# Shaping a minibinder against PilZ

How does a small protein hold on to a surface that mixes exposed backbone, aromatic rings and charged loops? Backbone groups need hydrogen-bond partners, rings need nonpolar cover, and charges need water or an opposite charge. That is the problem posed by this site on PilZ, a pilus assembly protein from an unclassified Lysobacter.

Target sequence: MNLPGAGGARQAIQTLALTTIDEVYAAYMPFVKHGGLFLKTTKRYSLGDPVFLVVTLPSSTERHAVACHVCWYTPARAQESRVEGIGLQFDDTNEAATLRGQIENLLAGRESESPTATL

Starting binder, 87 residues: SEKGAVLLIRFEFDDKVSKKLVKLLFRFIKKQLKQIGSKKRGEMEEVVDRLYDKLMKKFPDDDVPAEDIHEALEEVQQEVNEIVQEQ

Backbone model:
């Protein structure tokens, strides 16, 4: 399909379909350099693991293929109601910058007091 | 175990970070310390509070440079590890 693992050793490939603005808001990690997205998963990762992420944003058929690495881990059923998963920090690429720009446009004017999946 | 376990994160911040987000980050770190169950937990939480206050006092504006946040987090980790290892 549209897996951009060309030219290198295979890395983990994940997909993330964000179908509503609320889902985008909950997943987005604006505080990490280059931006990031939280992925709900029970699959085990180590911090720093490379992950290739294919993202679909609400009301769009465009697929955003971005190289990332694991930067955050929320364990299953810690002391909070947080959902298990990983945070994926975007690598410094043009594809990531395009995706981040579209996310920030979708979230423009949204109040930031609501909890997210991370911070 | 008690092996300096505050790091469920490893990321670079954007160039500047709002004080609100920094507050949430340090609060998250304190929540991680509560899960350790050490008798020294209160002492570790005081380190986090002190270093947070120091960081906030250094930057009176609304944003904190990412470099200073990384430096503060490294200090938190070093001091917490020292407290844990003294047991």
């Amino acid at each position: 399909m549209n897996l951009p693992g060309a030219g290198g050793a295979r890395q983990a490939i994940q997909t993330l379909a964000l179908t509503t603005i609320d889902e985008v808001y909950a997943a987005y990690m604006p505080f990490v350099k280059h931006g990031g997205l939280f992925l709900k998963t029970t699959k085990r990762y180590s911090l720093g693991d490379p992950v290739f992420l294919v993202v679909t944003l609400p009301s769009s058929t465009e697929r955003h293929a971005v190289a990332c690495h694991v930067c955050w881990y929320t364990p299953a059923r810690a002391q909070e109601s947080r959902v298990e998963g990983i945070g994926l920090q975007f690598d410094d690429t043009n594809e990531a910058a395009t995706l981040r720009g579209q996310i920030e446009n979708l979230l423009a004017g949204r109040e930031s007091e609501s909890p997210t999946a991370t911070l | 175990s008690e092996k300096g376990a505050v790091l469920l994160i490893r990321f670079e911040f954007d160039d500047k970070v709002s004080k609100k987000l920094v507050k949430l980050l340090f609060r998250f770190i304190k929540k991680q310390l509560k899960q350790i169950g050490s008798k020294k937990r209160g002492e570790m939480e005081e380190v986090v509070d002190r270093l947070y206050d120091k960081l906030m006092k250094k930057f009176p504006d609304d944003d904190v440079p990412a470099e200073d946040i990384h430096e503060a987090l490294e200090e938190v980790q070093q001091e917490v590890n020292e407290i844990v290892q003294e047991q």

Both the structures and the outcomes here come from computer modelling, so they are plausible predictions that no experiment has checked.

At the start, the binder's first strand pairs with the target's strand at C71 and Y73. The following binder loop runs past target F31 and K33, and the binder's first helix lies against target W72 and L119. Each variant is made from, and compared with, the best design so far, called the reference. All changes are in the binder.

## I9→L and R10→K

What happens with conservative swaps in the strand, where I9 rests on target W72, and R10 touches target L47 and pairs its backbone with C71?

Predicted affinity is about the same, so the reference stays. L9 and K10 make the same contacts, probably because they preserve a compact nonpolar group and a long, positive side chain.

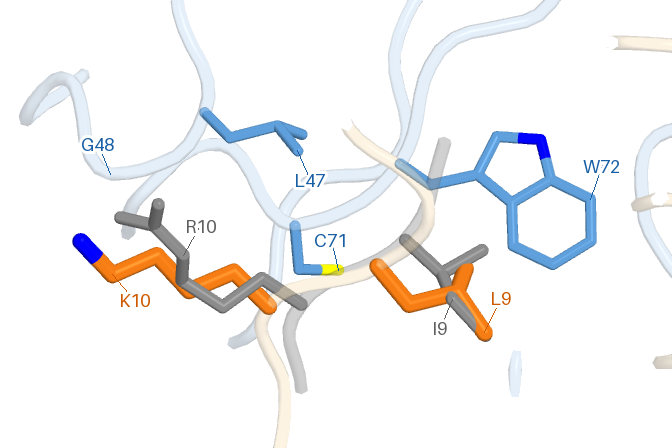
I9→L and R10→K beside target L47, C71 and W72, with old side chains gray, new ones orange and target residues blue. Throughout, dashed lines are the polar contacts of just the one model drawn; only those that persist from model to model count as bonds in the text.

## K20→L and L25→W

Helix residue K20 grazes target S112 and E113, while L25 sits against target L119. How do leucine and tryptophan fare there?

The pair is expected to hurt and is dropped. The model cannot place this variant reliably. Tryptophan may be too bulky, or the lost charge may matter; the two cannot be separated.

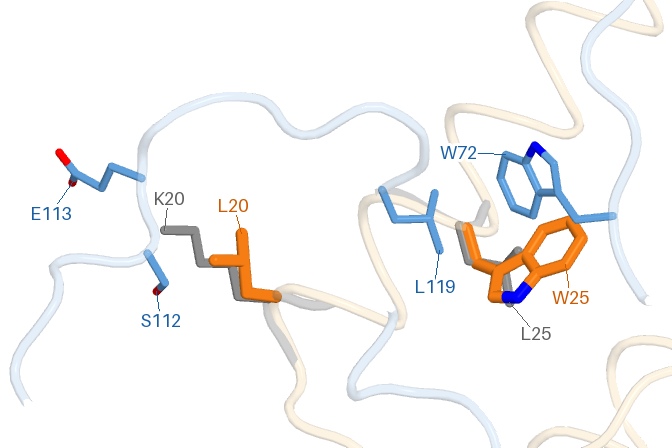
K20→L and L25→W, laid onto the reference pose, with target W72, S112, E113 and L119.

## L7→F

L7, just before the strand, has no consistent contact with the target. What does a ring do here?

It is predicted to be harmless but no improvement, and L7 stays. F7 only brushes target L47, apparently burying too little surface to matter.

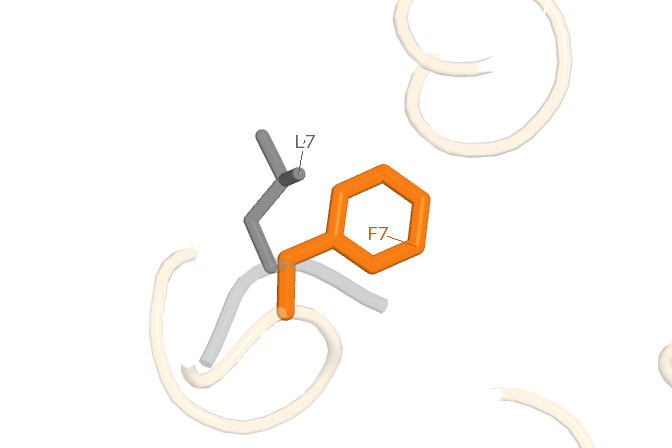
L7→F, with no target residue close enough to be drawn.

## F13→Y and D14→H

In the loop, F13 leans on target F31. D14 bonds to the backbone of F31 and forms a salt bridge with target R100. What if they become tyrosine and histidine?

Predicted affinity is lower, and both are discarded. No dependable pose emerges. Histidine lacks the negative charge that pairs with R100, a plausible cost, though tyrosine's hydroxyl could also contribute.

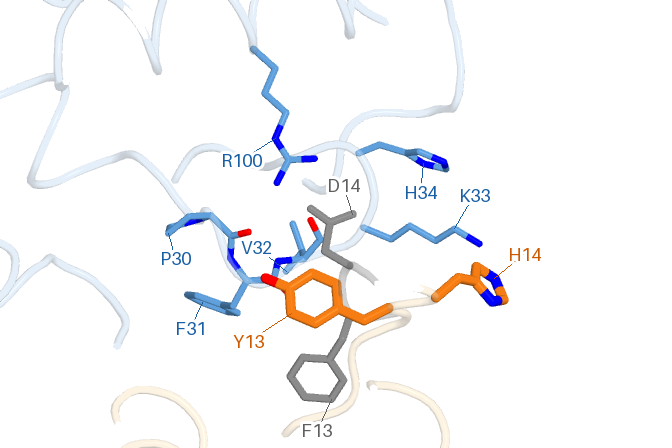
F13→Y and D14→H, laid onto the reference pose, with target F31, K33 and R100.

## F11→L and K20→R

F11 nestles among target F31, V32, C71 and W72, and K20 skims target S112 and E113. What comes of leucine and arginine?

Together they are expected to help, and this variant becomes the reference. L11 keeps F31, C71 and W72 but leaves V32. R20 hydrogen-bonds to the backbone of S112, and binder E12 gains a hydrogen bond to target Q89. A smaller residue 11 may let the loop settle, but either change could be responsible.

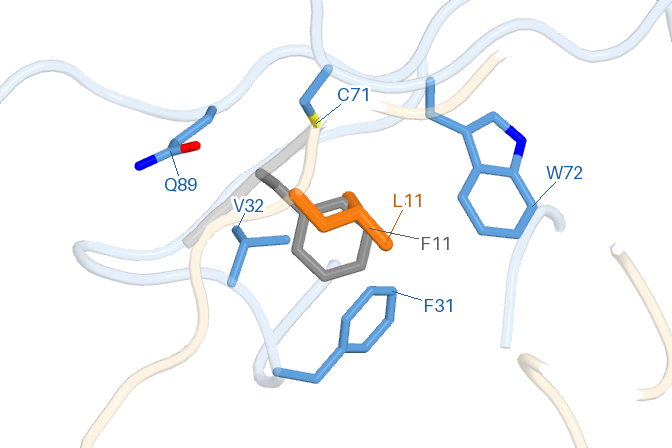
F11→L with target F31, V32, C71, W72 and Q89.

## L25→K

Can lysine stand in for L25, the helix residue against target L119?

Predicted affinity is far lower, so L25 remains. The binder no longer has a well-defined pose. Burying a charge among nonpolar groups is costly, and with the earlier tryptophan variant this suggests a need for a medium-sized hydrophobic residue.

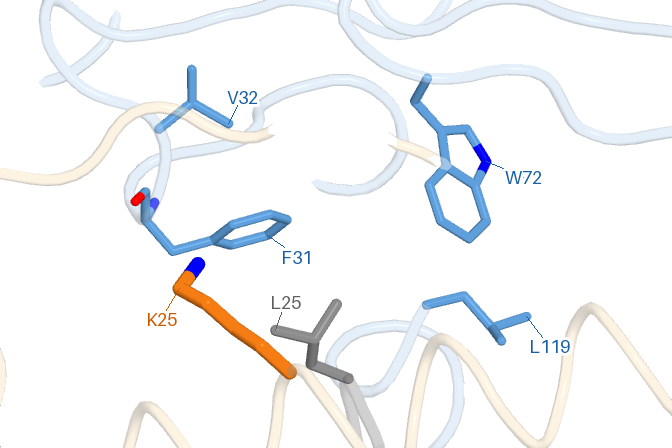
L25→K with target F31, V32, W72 and L119.

## L8→F

L8 pairs its backbone with target Y73 and also lies against that residue. How does phenylalanine compare?

The change is predicted to be helpful and joins the reference. F8 makes the same kinds of contact, so the gain has no obvious new partner. A larger, flatter side chain may simply cover the tyrosine better.

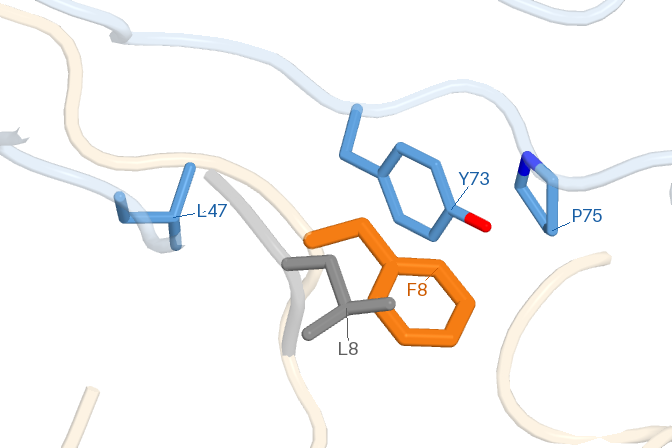
L8→F with target L47, Y73 and P75.

## I9→T and D14→E

I9 covers part of target W72, and D14 pairs with the charge of target R100. What if the first becomes threonine and the second glutamate?

This combination is expected to hurt and is not kept. E14 retains the salt bridge and adds contacts with target F31, K33 and H34. T9, however, leaves W72 and only skims target L47 and C71. Binder F8, K31 and Q32 also lose packing against target Y73, Q79 and P75, respectively. The smaller, polar threonine is the likelier culprit, though it is not tested alone.

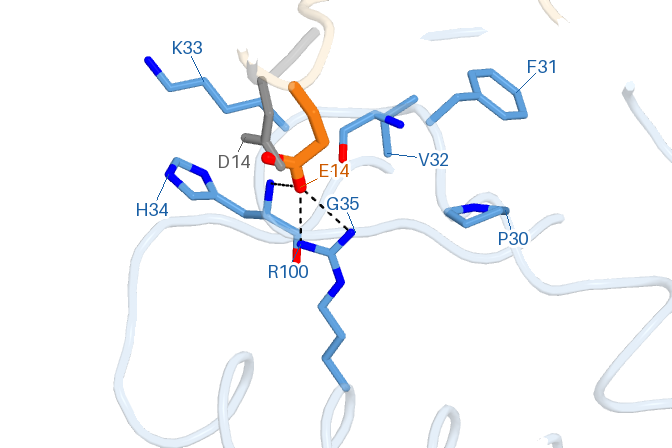
D14→E with target F31, K33, H34 and R100.

## S1→T and F28→I

The terminal S1 hardly reaches target S46 and L47, while helix residue F28 presses on target W72. How do threonine and isoleucine do?

Predicted affinity falls sharply, and the reference is unchanged. The model finds no convincing placement. Since S1 is peripheral, suspicion falls on losing the broad ring at position 28, although the changes come together.

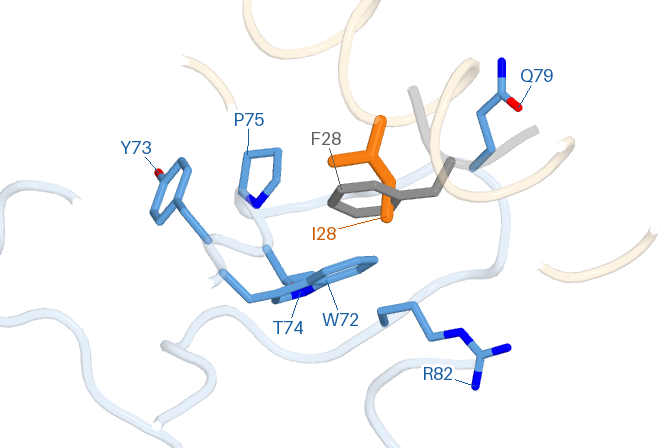
F28→I with target W72, Y73, T74 and P75.

## E12→D

E12 bonds backbone to backbone with target K33 and hydrogen-bonds to target Q89. What does a shorter acid do?

It is predicted to be harmful, so glutamate stays. D12 keeps the backbone bond and packs against K33, but the bond to Q89 disappears. The charge is the same, which points to reach as the missing property.

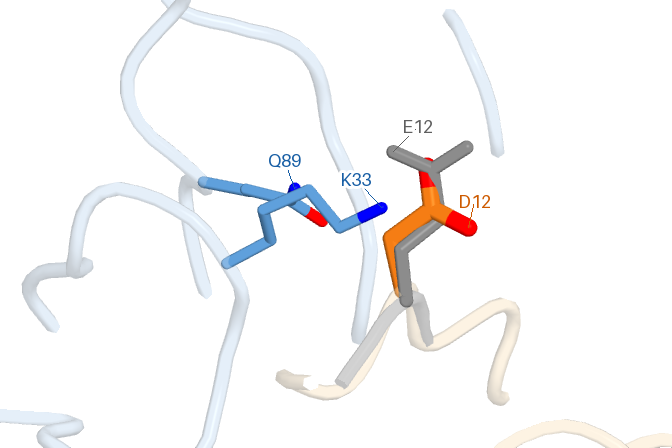
E12→D with target K33 and Q89.

## E12→P

And if E12, with its bonds to target K33 and Q89, becomes proline?

Predicted affinity is much lower, and proline is rejected. The pose becomes uncertain. Proline has no backbone NH to donate, restricts the loop's shape and offers no polar side chain, so both bonds are probably at risk.

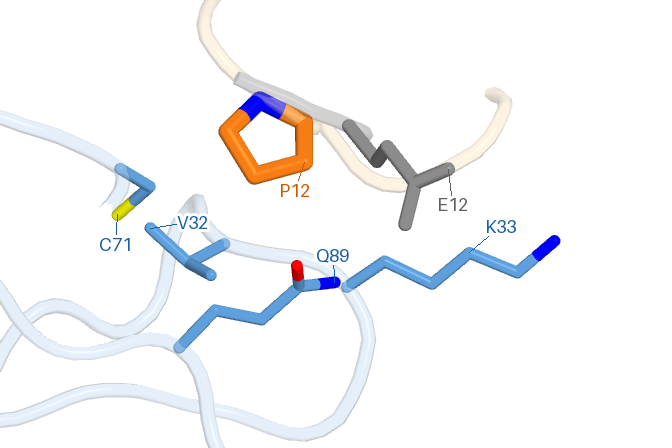
E12→P with target V32, K33, C71 and Q89.

## R10→Q and Q32→E

R10 lies against target L47 and pairs with C71, and helix residue Q32 rests on target P75. What follows from glutamine and glutamate, which make the binder more negative?

The pair is expected to hurt and is set aside. Q10 keeps the old contacts, but E32 nearly loses P75. Binder K31 leaves target Q79 and comes close to the like charge of target R82. That repulsion and the looser helix packing may explain the loss, without settling which change causes it.

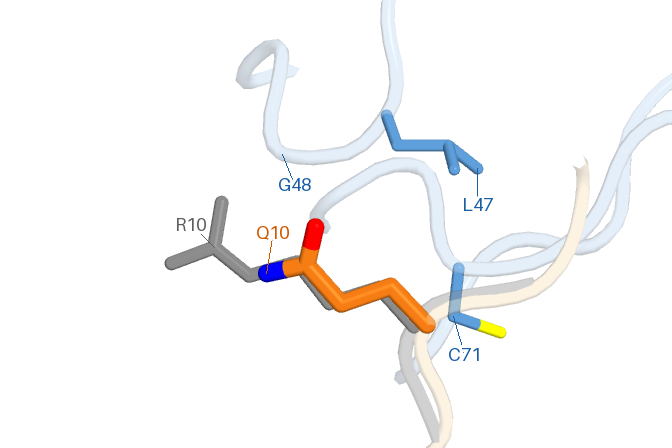
R10→Q with target L47, G48 and C71.

## F28→K

What happens when F28, the ring against target W72, is exchanged for lysine?

The change is predicted to be very harmful, and F28 is retained. K28 still touches W72 but brings its positive charge near target R82. Binder K31 and Q32 lose target Q79 and P75, while binder L21 gains target F31. Taken with the isoleucine variant, this suggests that the site prefers an aromatic ring.

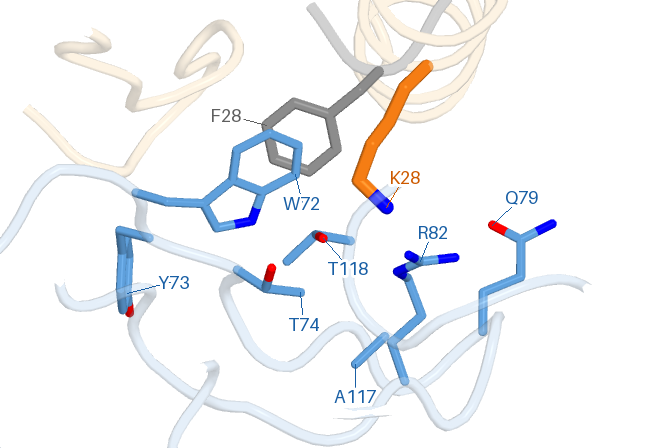
F28→K with target W72, T74, Q79 and R82.

## R10→K

How does lysine on its own compare with R10, which contacts target L47 and C71?

Predicted affinity is essentially unchanged, and arginine stays. K10 reproduces both the packing and the backbone bond, so neither seems to need arginine's particular tip.

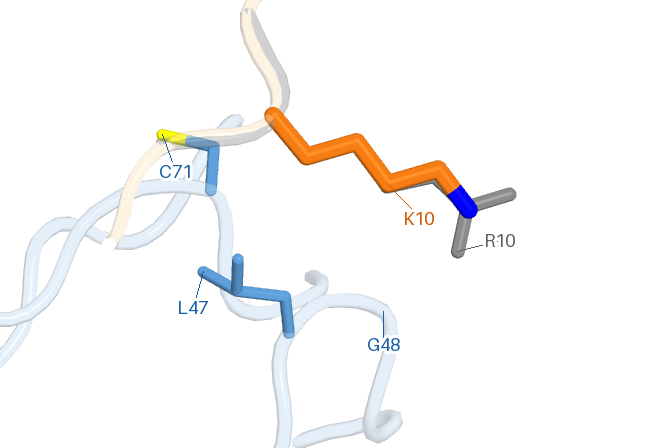
R10→K with target L47, G48 and C71.

## F8→R and F13→I

F8 lies on target Y73 and pairs with its backbone, and F13 leans on target F31. What if these rings become arginine and isoleucine?

Predicted affinity is far higher, making this the new reference. R8 keeps both interactions with Y73 and adds packing on target L47, while I13 only grazes target F31 and K33. The binder also takes a different pose. Arginine's long chain and flat tip can cover a ring much as phenylalanine does, and a smaller residue 13 may allow the repositioning, but neither change can be credited alone.

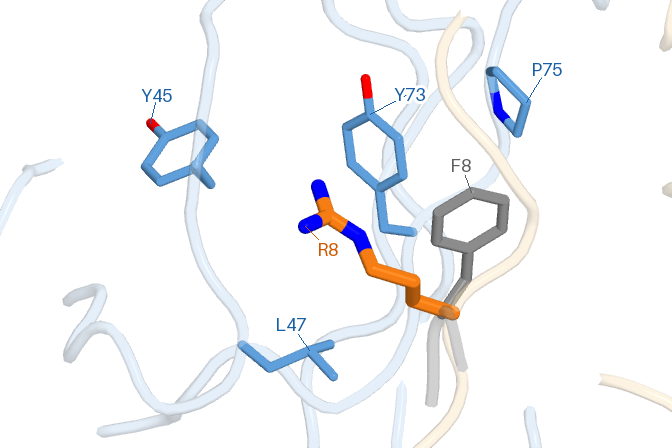
F8→R with target Y45, L47, Y73 and P75.

## I9→M

In this pose I9 still rests on target W72. How does methionine serve?

It is expected to hurt badly and is dropped. M9 touches W72, but the pose shifts. Binder E12 loses its packing on target Q89 and its own backbone's bond to it, and binder L25 leaves target F31. Binder D14 gains contacts with target F31, V32 and K33. Leucine was tolerated in the earlier pose, so a compact, branched nonpolar residue may position the strand better than a long, flexible one.

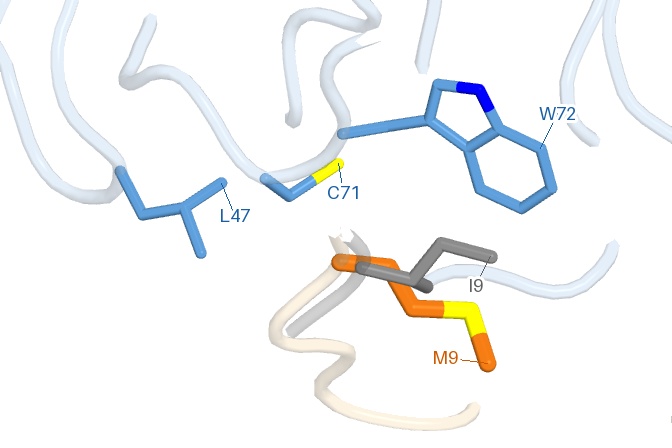
I9→M with target L47, C71 and W72.

## L11→F and R27→E

L11 sits among target F31, C71 and W72, and helix residue R27 lies against target L119. What do phenylalanine and glutamate bring?

Predicted affinity is lower, so neither is adopted. F11 regains target V32, but E27 has no lasting contact, and binder F26, K30 and Y52 all lose L119. Because L119 ends the target chain and would carry a negative carboxylate, glutamate may repel it. The bulkier residue 11 could share the blame.

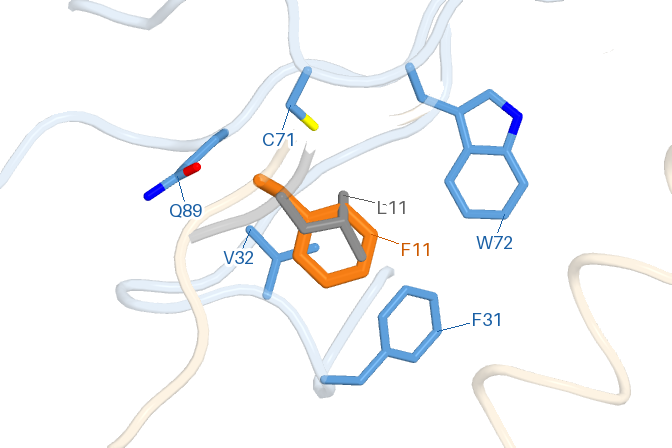
L11→F with target F31, V32, C71, W72 and Q89.

## L11→M

What about methionine in place of L11, among target F31, C71 and W72?

The swap is predicted to be harmless, with no clear gain, and leucine stays. M11 touches the same residues, suggesting that this pocket accepts either medium-sized nonpolar chain.

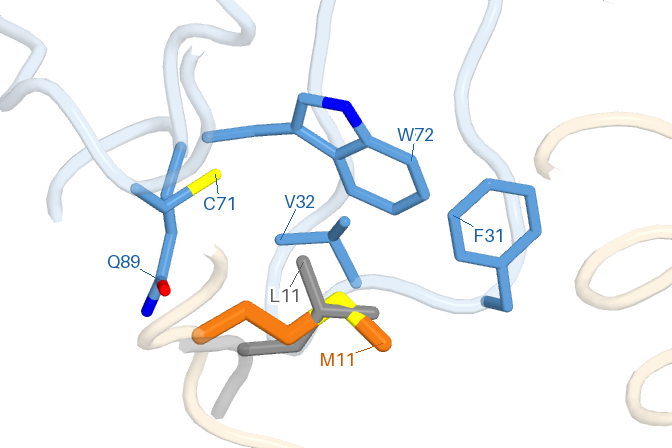
L11→M with target F31, V32, C71, W72 and Q89.

## E12→D and I29→A

E12 packs against and hydrogen-bonds to target K33 and Q89, and helix residue I29 contacts target W72. What if both are shortened?

Predicted affinity drops steeply, and the reference stands. No reliable pose remains. Aspartate alone was unfavorable in the earlier pose, and alanine probably adds to the cost by uncovering part of W72, though its share is not isolated.

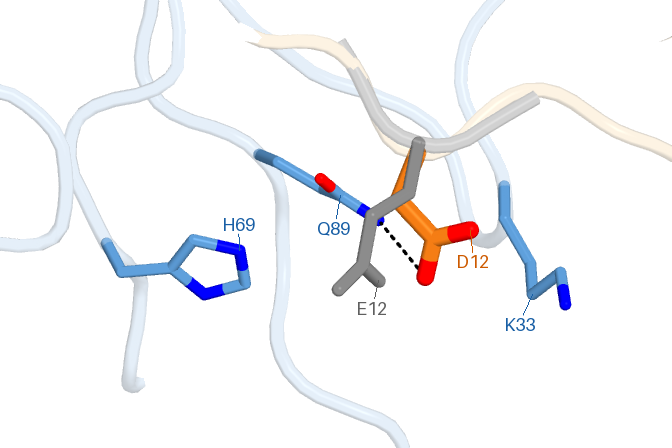
E12→D with target K33, H69 and Q89.

## The resulting design

The best design overall is the F8→R and F13→I variant. Relative to the start it carries L8→R, F11→L, F13→I and K20→R. Its predicted affinity is far higher, and its interface is modelled with confidence.

Final binder: SEKGAVLRIRLEIDDKVSKRLVKLLFRFIKKQLKQIGSKKRGEMEEVVDRLYDKLMKKFPDDDVPAEDIHEALEEVQQEVNEIVQEQ

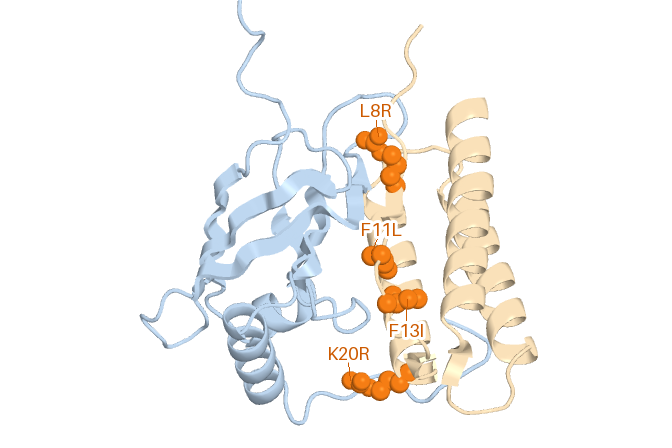
The whole final complex, with the target pale blue, the binder pale orange and side chains that differ from the start as orange spheres.

## What does this target want from a binder?

The predictions favor a strand whose backbone pairs with target C71 and Y73 through binder positions 10 and 8. Arginine and lysine serve equally at 10. At 8, a large side chain covering Y73 does well, and the best design has arginine there, together with isoleucine at 13. Position 12 favors glutamate, which reaches target Q89 while its backbone bonds to K33.

Target F31 and W72 form the nonpolar center. Against them the predictions favor isoleucine or possibly leucine at binder position 9, leucine or methionine at 11, leucine at 25, phenylalanine at 28 and probably isoleucine at 29. At the margins, binder Q32 hydrogen-bonds to target T74, and binder K23, F26, R27, K30 and Y52 gather around target L119.

The clearest things to avoid are lysine at 25 or 28, methionine at 9, and aspartate or proline at 12. Threonine at 9, histidine at 14, tryptophan at 25, isoleucine at 28, alanine at 29 and glutamate at 27 or 32 are also suspect, although each appears only alongside another change.